# Reading the interface of a minibinder and a DUF4286 protein

The target is a DUF4286 family protein from a Chloroflexota bacterium. Its site is formed mainly by one face of a helix, a nearby loop and the strand that follows, and the binder is a helical minibinder of 86 residues. Every structure and outcome here is predicted, and none comes from measurement.

Target sequence: MAKYVFVVLSNSVSDDVDDEFNEWYSGIHVPDFLQFDSVLSARRFTRAEHQFLPSDDALGRRYLAIYEVETDDPAALFEDVHAARVDGRIRPTETIQRDPPPITMLFELTEGPVS

Starting binder: SPISASSRSSAFRLFSSLRAYYNRNRGRGNGGLDIDALATELNIDVDDISDDEVYYLEALLDYGSDYLSDDAREFFRSFIRRVRRR

The predicted pose of the binder on its target:
């Protein structure tokens, strides 16, 4: 099986719903996504105040989710994820910003941990 | 029974192709949708899209679209309307 991280960068629709968005993301969305055997773990991050280049916000998203994924067929996994969204097994939110939409990317592991 | 697995996979591939087309063409789906140009670029025959595929594509739009902008959603709806009229 190949190893990946699936990266999702997102915003809530406004500061007023930020708490609801984060509660949904951590308490509902992440557990729903972890139901897939290929999805091994999840971590969530908030954009830090200080950046390598001062005030950098080129991506325009405040929140990051990183999922560790192991699968022989990531396309099949994503088909199943989309089916789960249609079937209600991955529960939606009205608090996620869709304009601009979340940024997603799957990265394949090229080198293990380096210390 | 609802939609077959092959119809779901086919609809998902169509969804992916339409999203890529939208992104290349900067979201002009409903106001500037040229179905013949789209079909040519995507190498698809619109008449071969089944009712089950259209139904699932609409379900993906309605329930799976957290990752689509409002403009992209209108592009998909415009496409669905054109296919249903064919």
């Amino acid at each position: 099986m190949a190893k990946y991280v699936f990266v999702v960068l997102s915003n809530s629709v406004s500061d007023d719903v930020d708490d609801e968005f984060n509660e949904w993301y951590s308490g509902i969305h992440v557990p729903d996504f972890l139901q897939f055997d290929s999805v091994l773990s999840a971590r969530r991050f908030t954009r830090a105040e200080h950046q390598f280049l001062p005030s950098d916000d080129a991506l325009g998203r405040r929140y990051l989710a990183i999922y560790e994924v192991e699968t022989d067929d990531p396309a099949a996994l994503f088909e199943d994820v989309h089916a789960a969204r249609v079937d209600g097994r991955i529960r939606p939110t009205e608090t996620i910003q869709r304009d601009p939409p979340p940024i997603t990317m799957l990265f394949e592991l090229t080198e293990g941990p380096v210390s | 029974s609802p939609i077959s697995a092959s119809s779901r996979s086919s609809a998902f591939r169509l969804f992916s192709s339409l999203r890529a087309y939208y992104n290349r063409n900067r979201g002009r789906g409903n106001g500037g949708l040229d179905i013949d140009a789209l079909a040519t670029e995507l190498n698809i025959d619109v008449d071969d899209i089944s009712d089950d595929e259209v139904y699932y594509l609409e379900a993906l739009l309605d329930y799976g679209s957290d990752y689509l902008s409002d403009d992209a959603r209108e592009f998909f709806r415009s496409f669905i309307r054109r296919v249903r009229r064919r």

In the starting model, the binder's first helix meets target Glu79 and His82, and its third helix covers target Val86. The binder's next loop and fourth helix reach target Arg85 and the stretch from Ile96 to Thr104. Mutations are always in the binder. Each variant is made from, and compared with, the best design so far, which I call the reference.

## The third helix and the residues beyond it

Tyr56Asn puts a small amide in place of a third-helix ring that rests on target Val86. As a result, predicted affinity decreases. The binder no longer has a well-defined placement, so there are no new contacts to read, but asparagine is probably too short and polar to cover the valine.

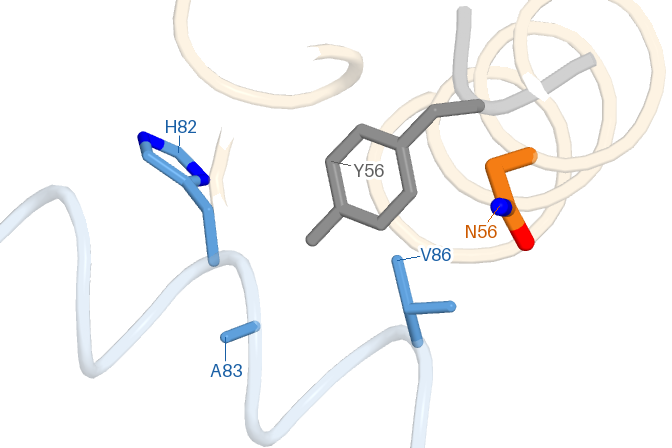
Tyr56Asn near target His82, Ala83 and Val86, with the old side chain in gray, the new one in orange and target residues in blue. Throughout, dashed lines are the polar contacts of just the one model drawn; some don't hold up in repeat predictions, and the text doesn't count them.

Tyr67Glu changes the binder loop residue that lies against target Arg85, Pro102 and Thr104. Computed affinity is lower than that of the reference, and the binding geometry becomes uncertain. Glutamate could in principle pair with the arginine, but that apparently cannot replace a broad ring spread over this surface.

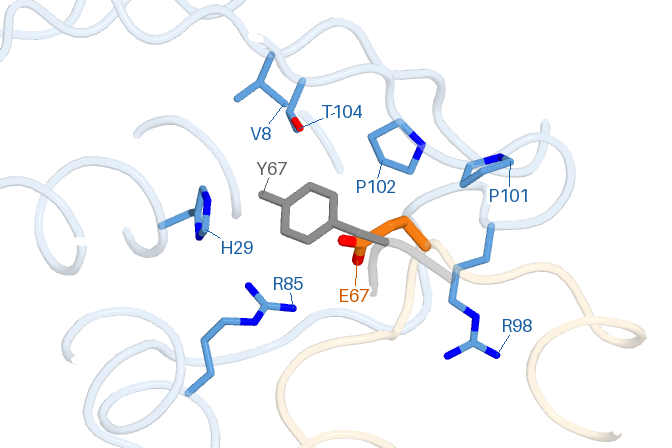
Tyr67Glu laid onto the reference pose, with target residues including Arg85, Pro102 and Thr104.

Tyr56Lys+Ala59Gly alters both the ring on target Val86 and an alanine that only grazes that valine. With the pair present, the binder's hold is expected to loosen, and no reliable arrangement emerges. Losing the ring could be responsible, as could a glycine destabilizing the helix; the two cannot be separated here.

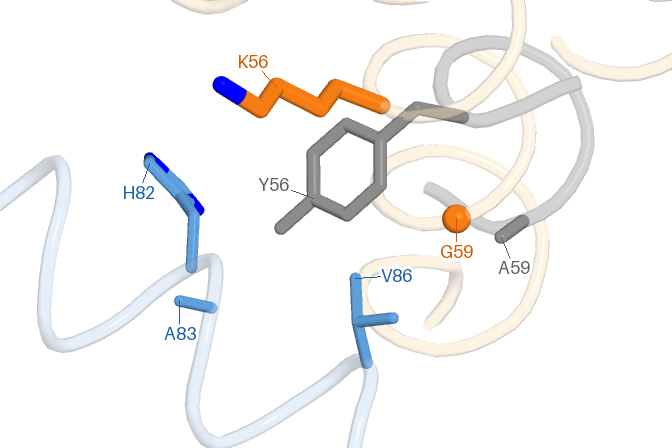
Tyr56Lys+Ala59Gly beside target His82, Ala83 and Val86.

Leu60His replaces another third-helix side chain in contact with target Val86. This variant is predicted to be a weaker binder than the reference. Its position on the target is unresolved, though I suspect that a rigid, polar imidazole fits poorly against the valine's methyl groups.

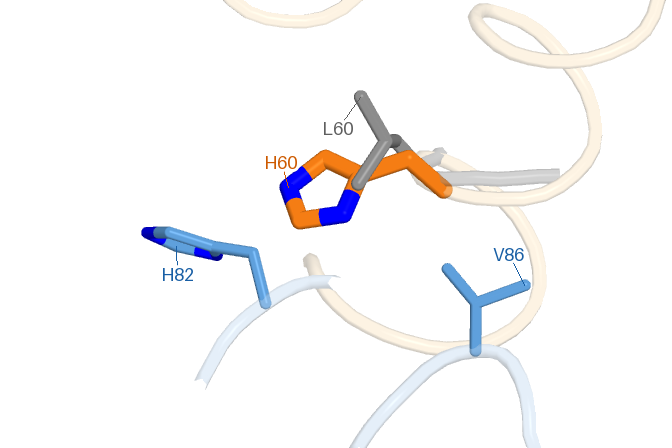
Leu60His superposed on the reference pose, with target His82 and Val86.

Arg73Glu reverses the charge of a fourth-helix residue that leans on target Arg98, positive beside positive. Modelled affinity falls as a result, and the complex becomes poorly defined. Simple electrostatics would suggest a gain, so the binder's arginine may matter more for its packing or for the binder's own fold.

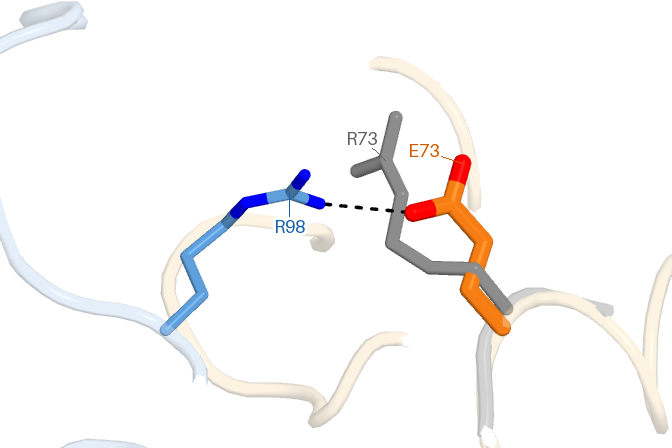
Arg73Glu next to target Arg98.

## Facing the target helix, from Glu79 to Val86

Phe12His changes the first-helix ring that sits against target Glu79 and His82. Relative to the reference, still the starting design, predicted affinity is lower. The model offers no trustworthy pose. Since histidine is also aromatic, the size or hydrophobicity of phenylalanine is likely to be what counts.

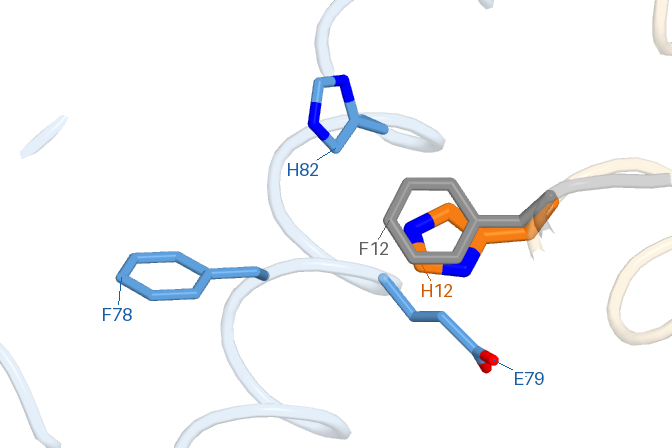
Phe12His laid onto the reference pose, with target Phe78, Glu79 and His82.

Leu60Gly+Ser65Ala removes the leucine on target Val86 and the hydroxyl of a loop serine that skims target Arg85. With both present, the predicted hold stays about the same, and the pair is not kept. Gly60 hardly reaches Val86, and Ala65 just brushes target Arg98. Elsewhere, binder Phe12 gains contact with target Phe78 and binder Phe15 with target His82, while binder Arg8 nears the like charge of target Arg89. The added aromatic packing may make up for the missing leucine.

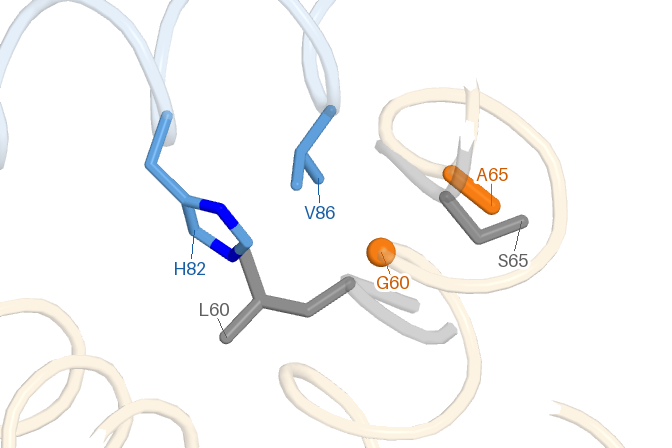
Leu60Gly+Ser65Ala with target His82 and Val86.

Phe12Asp substitutes a short carboxylate for the ring on target Glu79 and His82. The variant is computed to bind more weakly than the reference and cannot be placed with any certainty. It probably suffers both from lost nonpolar surface and from bringing a negative charge toward Glu79.

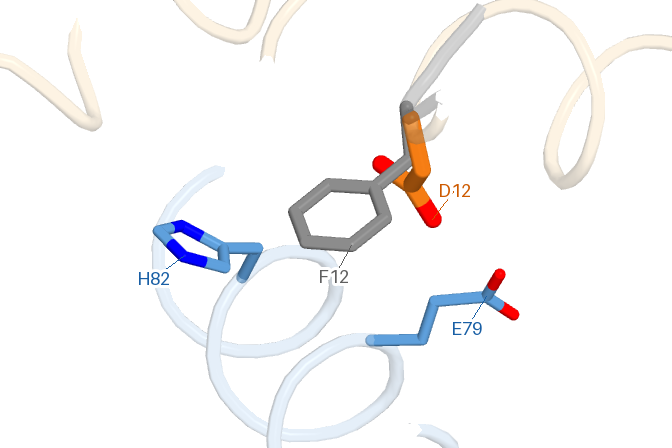
Phe12Asp superposed on the reference pose, with target Glu79 and His82.

Phe12Lys+Asp70Tyr changes that same ring along with a fourth-helix aspartate at the fringe of target Arg98. Predicted affinity decreases in consequence, again without a settled binding mode. Either mutation could contribute, but the result is consistent with position 12 preferring a hydrophobic ring even to a charge that complements target Glu79.

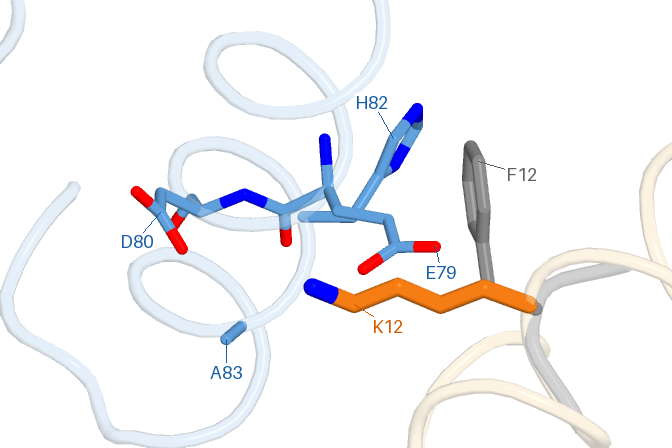
Phe12Lys laid onto the reference pose, with target Glu79, Asp80, His82 and Ala83.

Ser9His enlarges a first-helix residue that hydrogen-bonds to target Glu79. Computed affinity is higher than that of the reference, and this variant takes its place. His9 keeps the hydrogen bond and also lies against the glutamate, while binder Tyr63 gains contact with target Val86. The imidazole seems to add packing without giving up the polar interaction.

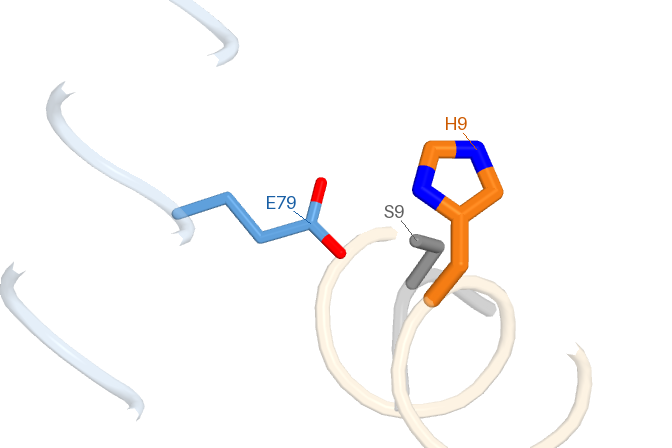
Ser9His beside target Glu79.

## The patch around target Pro102

Tyr67Val shortens the loop residue that, in the His9 reference, covers target Pro102 and Thr104. With valine there, the binder's grip is predicted to loosen. Val67 still meets Pro102 but loses Thr104. Taken with the glutamate variant, this suggests that the position needs the reach and flat face of a ring, and that hydrophobicity alone is insufficient.

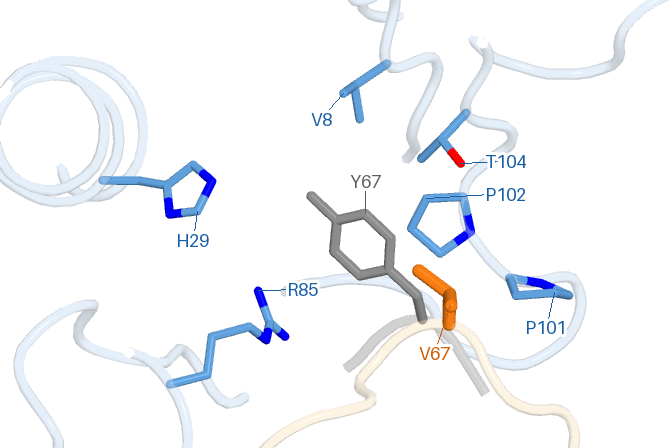
Tyr67Val with target residues including Arg85, Pro101, Pro102 and Thr104.

## The first and third helices along the target helix

Arg8Met removes the charge from a first-helix residue that has only glancing contact with target Glu79. This variant is predicted to be a far weaker binder than the reference, with no dependable placement. So slight a contact does not explain so large a loss. One possibility is that the positive charge attracts the acidic part of the target helix from a distance.

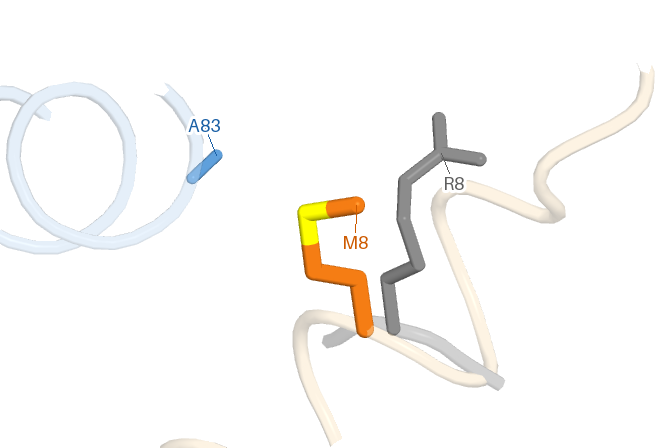
Arg8Met near target Ala83.

Tyr56Ile exchanges the ring on target Val86 for a branched aliphatic side chain. As a result, modelled affinity drops sharply, and the binder's orientation becomes uncertain. Isoleucine is ordinarily a good partner for valine, so, with the asparagine and lysine variants in mind, I infer that tyrosine's length or shape matters here.

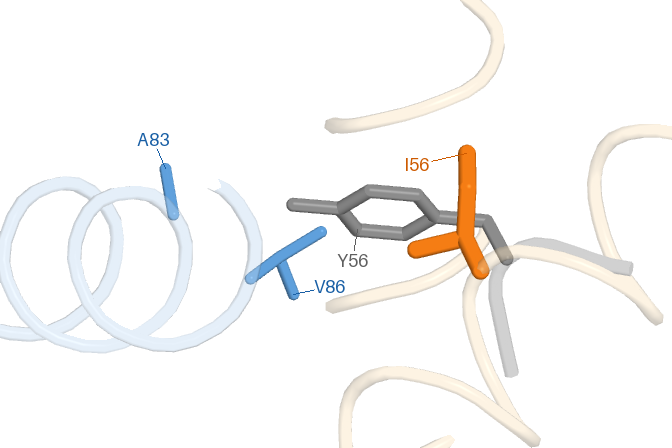
Tyr56Ile with target Ala83 and Val86.

Ala59Leu extends the third-helix alanine that scarcely reaches target Val86. Against the reference, predicted affinity is higher, and Leu59 is carried forward with His9. The leucine now makes proper contact with Val86, and binder Tyr63 gains both packing and a backbone hydrogen bond with target Arg85. Filling the space beside the valine probably seats this helix more snugly.

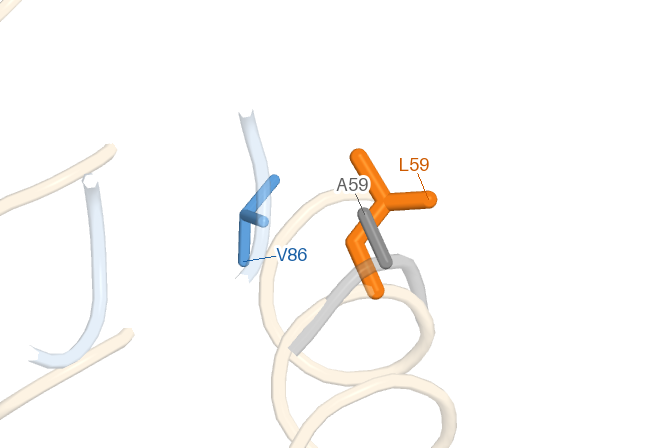
Ala59Leu beside target Val86.

Tyr63Ala trims the residue that now touches target Arg85 and Val86 and makes that backbone hydrogen bond. With alanine present, the hold is expected to tighten, and this becomes the reference. Ala63 still contacts both target residues; the hydrogen bond is not evident in this comparison, although it needs no tyrosine side chain. A methyl group appears sufficient, perhaps because it lets the helices meet without having to accommodate a ring.

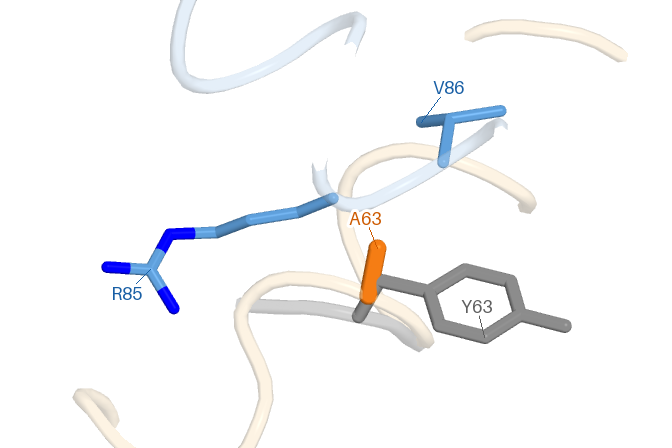
Tyr63Ala with target Arg85 and Val86.

## Around target Arg85 and Arg98

Ser65Asp places an acid at a loop position that now lightly brushes target Arg98. In predicted binding, the variant is much the same as the reference, and it is not adopted. Asp65 does lie against Arg98 and form a salt bridge with it. The cost of taking water from the two charges may cancel much of their attraction.

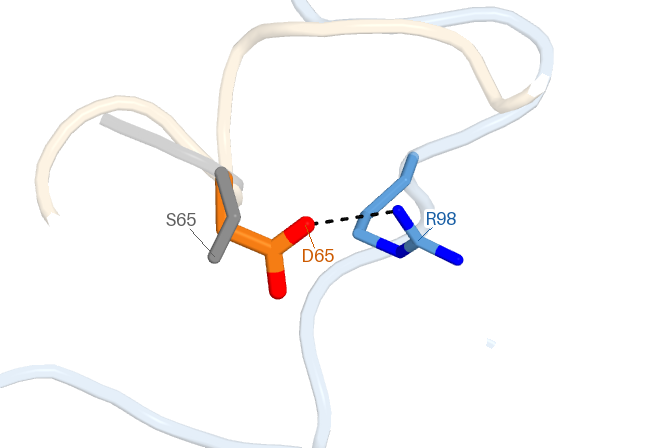
Ser65Asp next to target Arg98.

Gly64Asp+Ser69Ala changes two lightly engaged residues. Gly64 began with a backbone hydrogen bond to target Arg85 but has no consistent contact in the reference, and Ser69 skirts target Arg98, Asp99 and Pro101. Computed affinity holds roughly steady, so the reference stands. Asp64 hydrogen-bonds to target His82 and forms a salt bridge with Arg85, while Ala69 remains peripheral. The new polar contacts may only repay their desolvation, or the two mutations may offset each other.

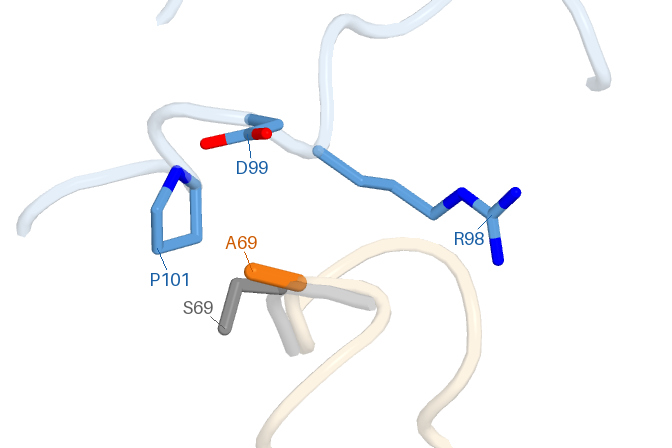
Ser69Ala with target Arg98, Asp99 and Pro101.

Arg8Lys+Ser65Asp combines a charge-preserving swap at the edge of target Glu79 with replacement of the serine that brushes target Arg98. Predicted affinity is higher than that of the reference, and both mutations are kept. Lys8 remains marginal to Glu79, and Asp65 forms its salt bridge with Arg98. Binder Asp66 now also rests against that arginine, and the positive charge of binder Arg73 is no longer close to it. Since Ser65Asp alone made little difference, lysine appears to contribute, but whether it acts independently or needs the aspartate is unknown.

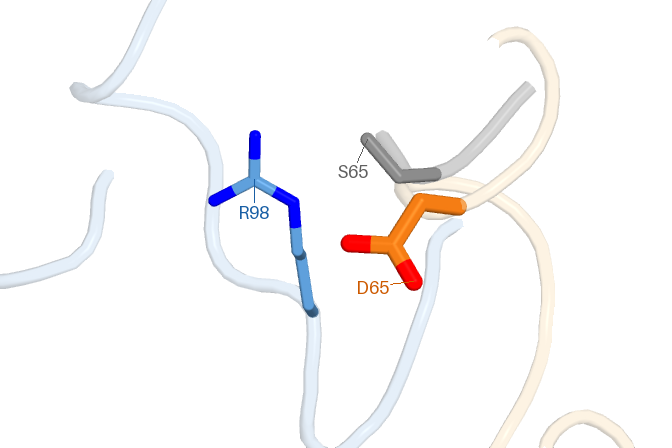
Ser65Asp shown with target Arg98.

Ala63Glu introduces a longer, acidic side chain where the reference alanine touches target Arg85 and Val86 and here shows the backbone hydrogen bond to Arg85. With glutamate present, the predicted hold loosens, so alanine stays. Glu63 retains those interactions and adds a salt bridge to Arg85, plus packing and a hydrogen bond with target His82. The contacts do not account for the loss. As alanine also outperforms tyrosine, the space may simply suit a small residue.

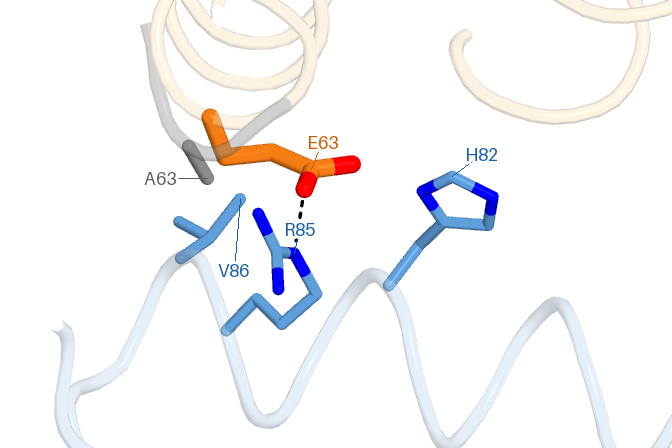
Ala63Glu among target His82, Arg85 and Val86.

## The whole interface

The best design carries Arg8Lys+Ser9His+Ala59Leu+Tyr63Ala+Ser65Asp. It is predicted to bind far better than the starting design, and its interface is modelled with confidence.

Final binder: SPISASSKHSAFRLFSSLRAYYNRNRGRGNGGLDIDALATELNIDVDDISDDEVYYLELLLDAGDDYLSDDAREFFRSFIRRVRRR

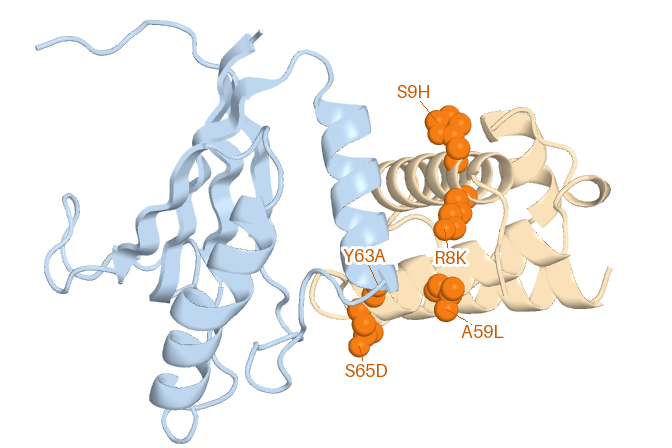
The whole final complex, with the target in pale blue, the binder in pale orange and side chains that differ from the start as orange spheres.

The predictions favor a binder that surrounds target Val86 with well-fitted, largely nonpolar side chains: tyrosine at binder position 56, leucine at 59 and a small alanine at 63. Leu60 completes this group, although glycine is tolerated there alongside Ser65Ala. Toward target Glu79 and His82, they favor a hydrophobic ring at binder position 12, a histidine at 9 that both packs and hydrogen-bonds, and a positive charge at 8.

On the other side of the site, the favored binder keeps Tyr67 across target Arg85, Pro102 and Thor104. Its Asp66, never varied, pairs with target Arg85, and its Asp65 pairs with target Arg98, although Asp65 brings a predicted gain only in company with Lys8.

The predictions argue against replacing the rings at binder positions 12, 56 and 67 with polar residues, or the latter two with branched aliphatic ones. They also disfavor methionine at 8, histidine at 60, bulk at 63 and charge reversal at 73. An extra salt bridge to the target's arginines is not enough in these models, which more consistently reward side chains whose size and shape fit the surface.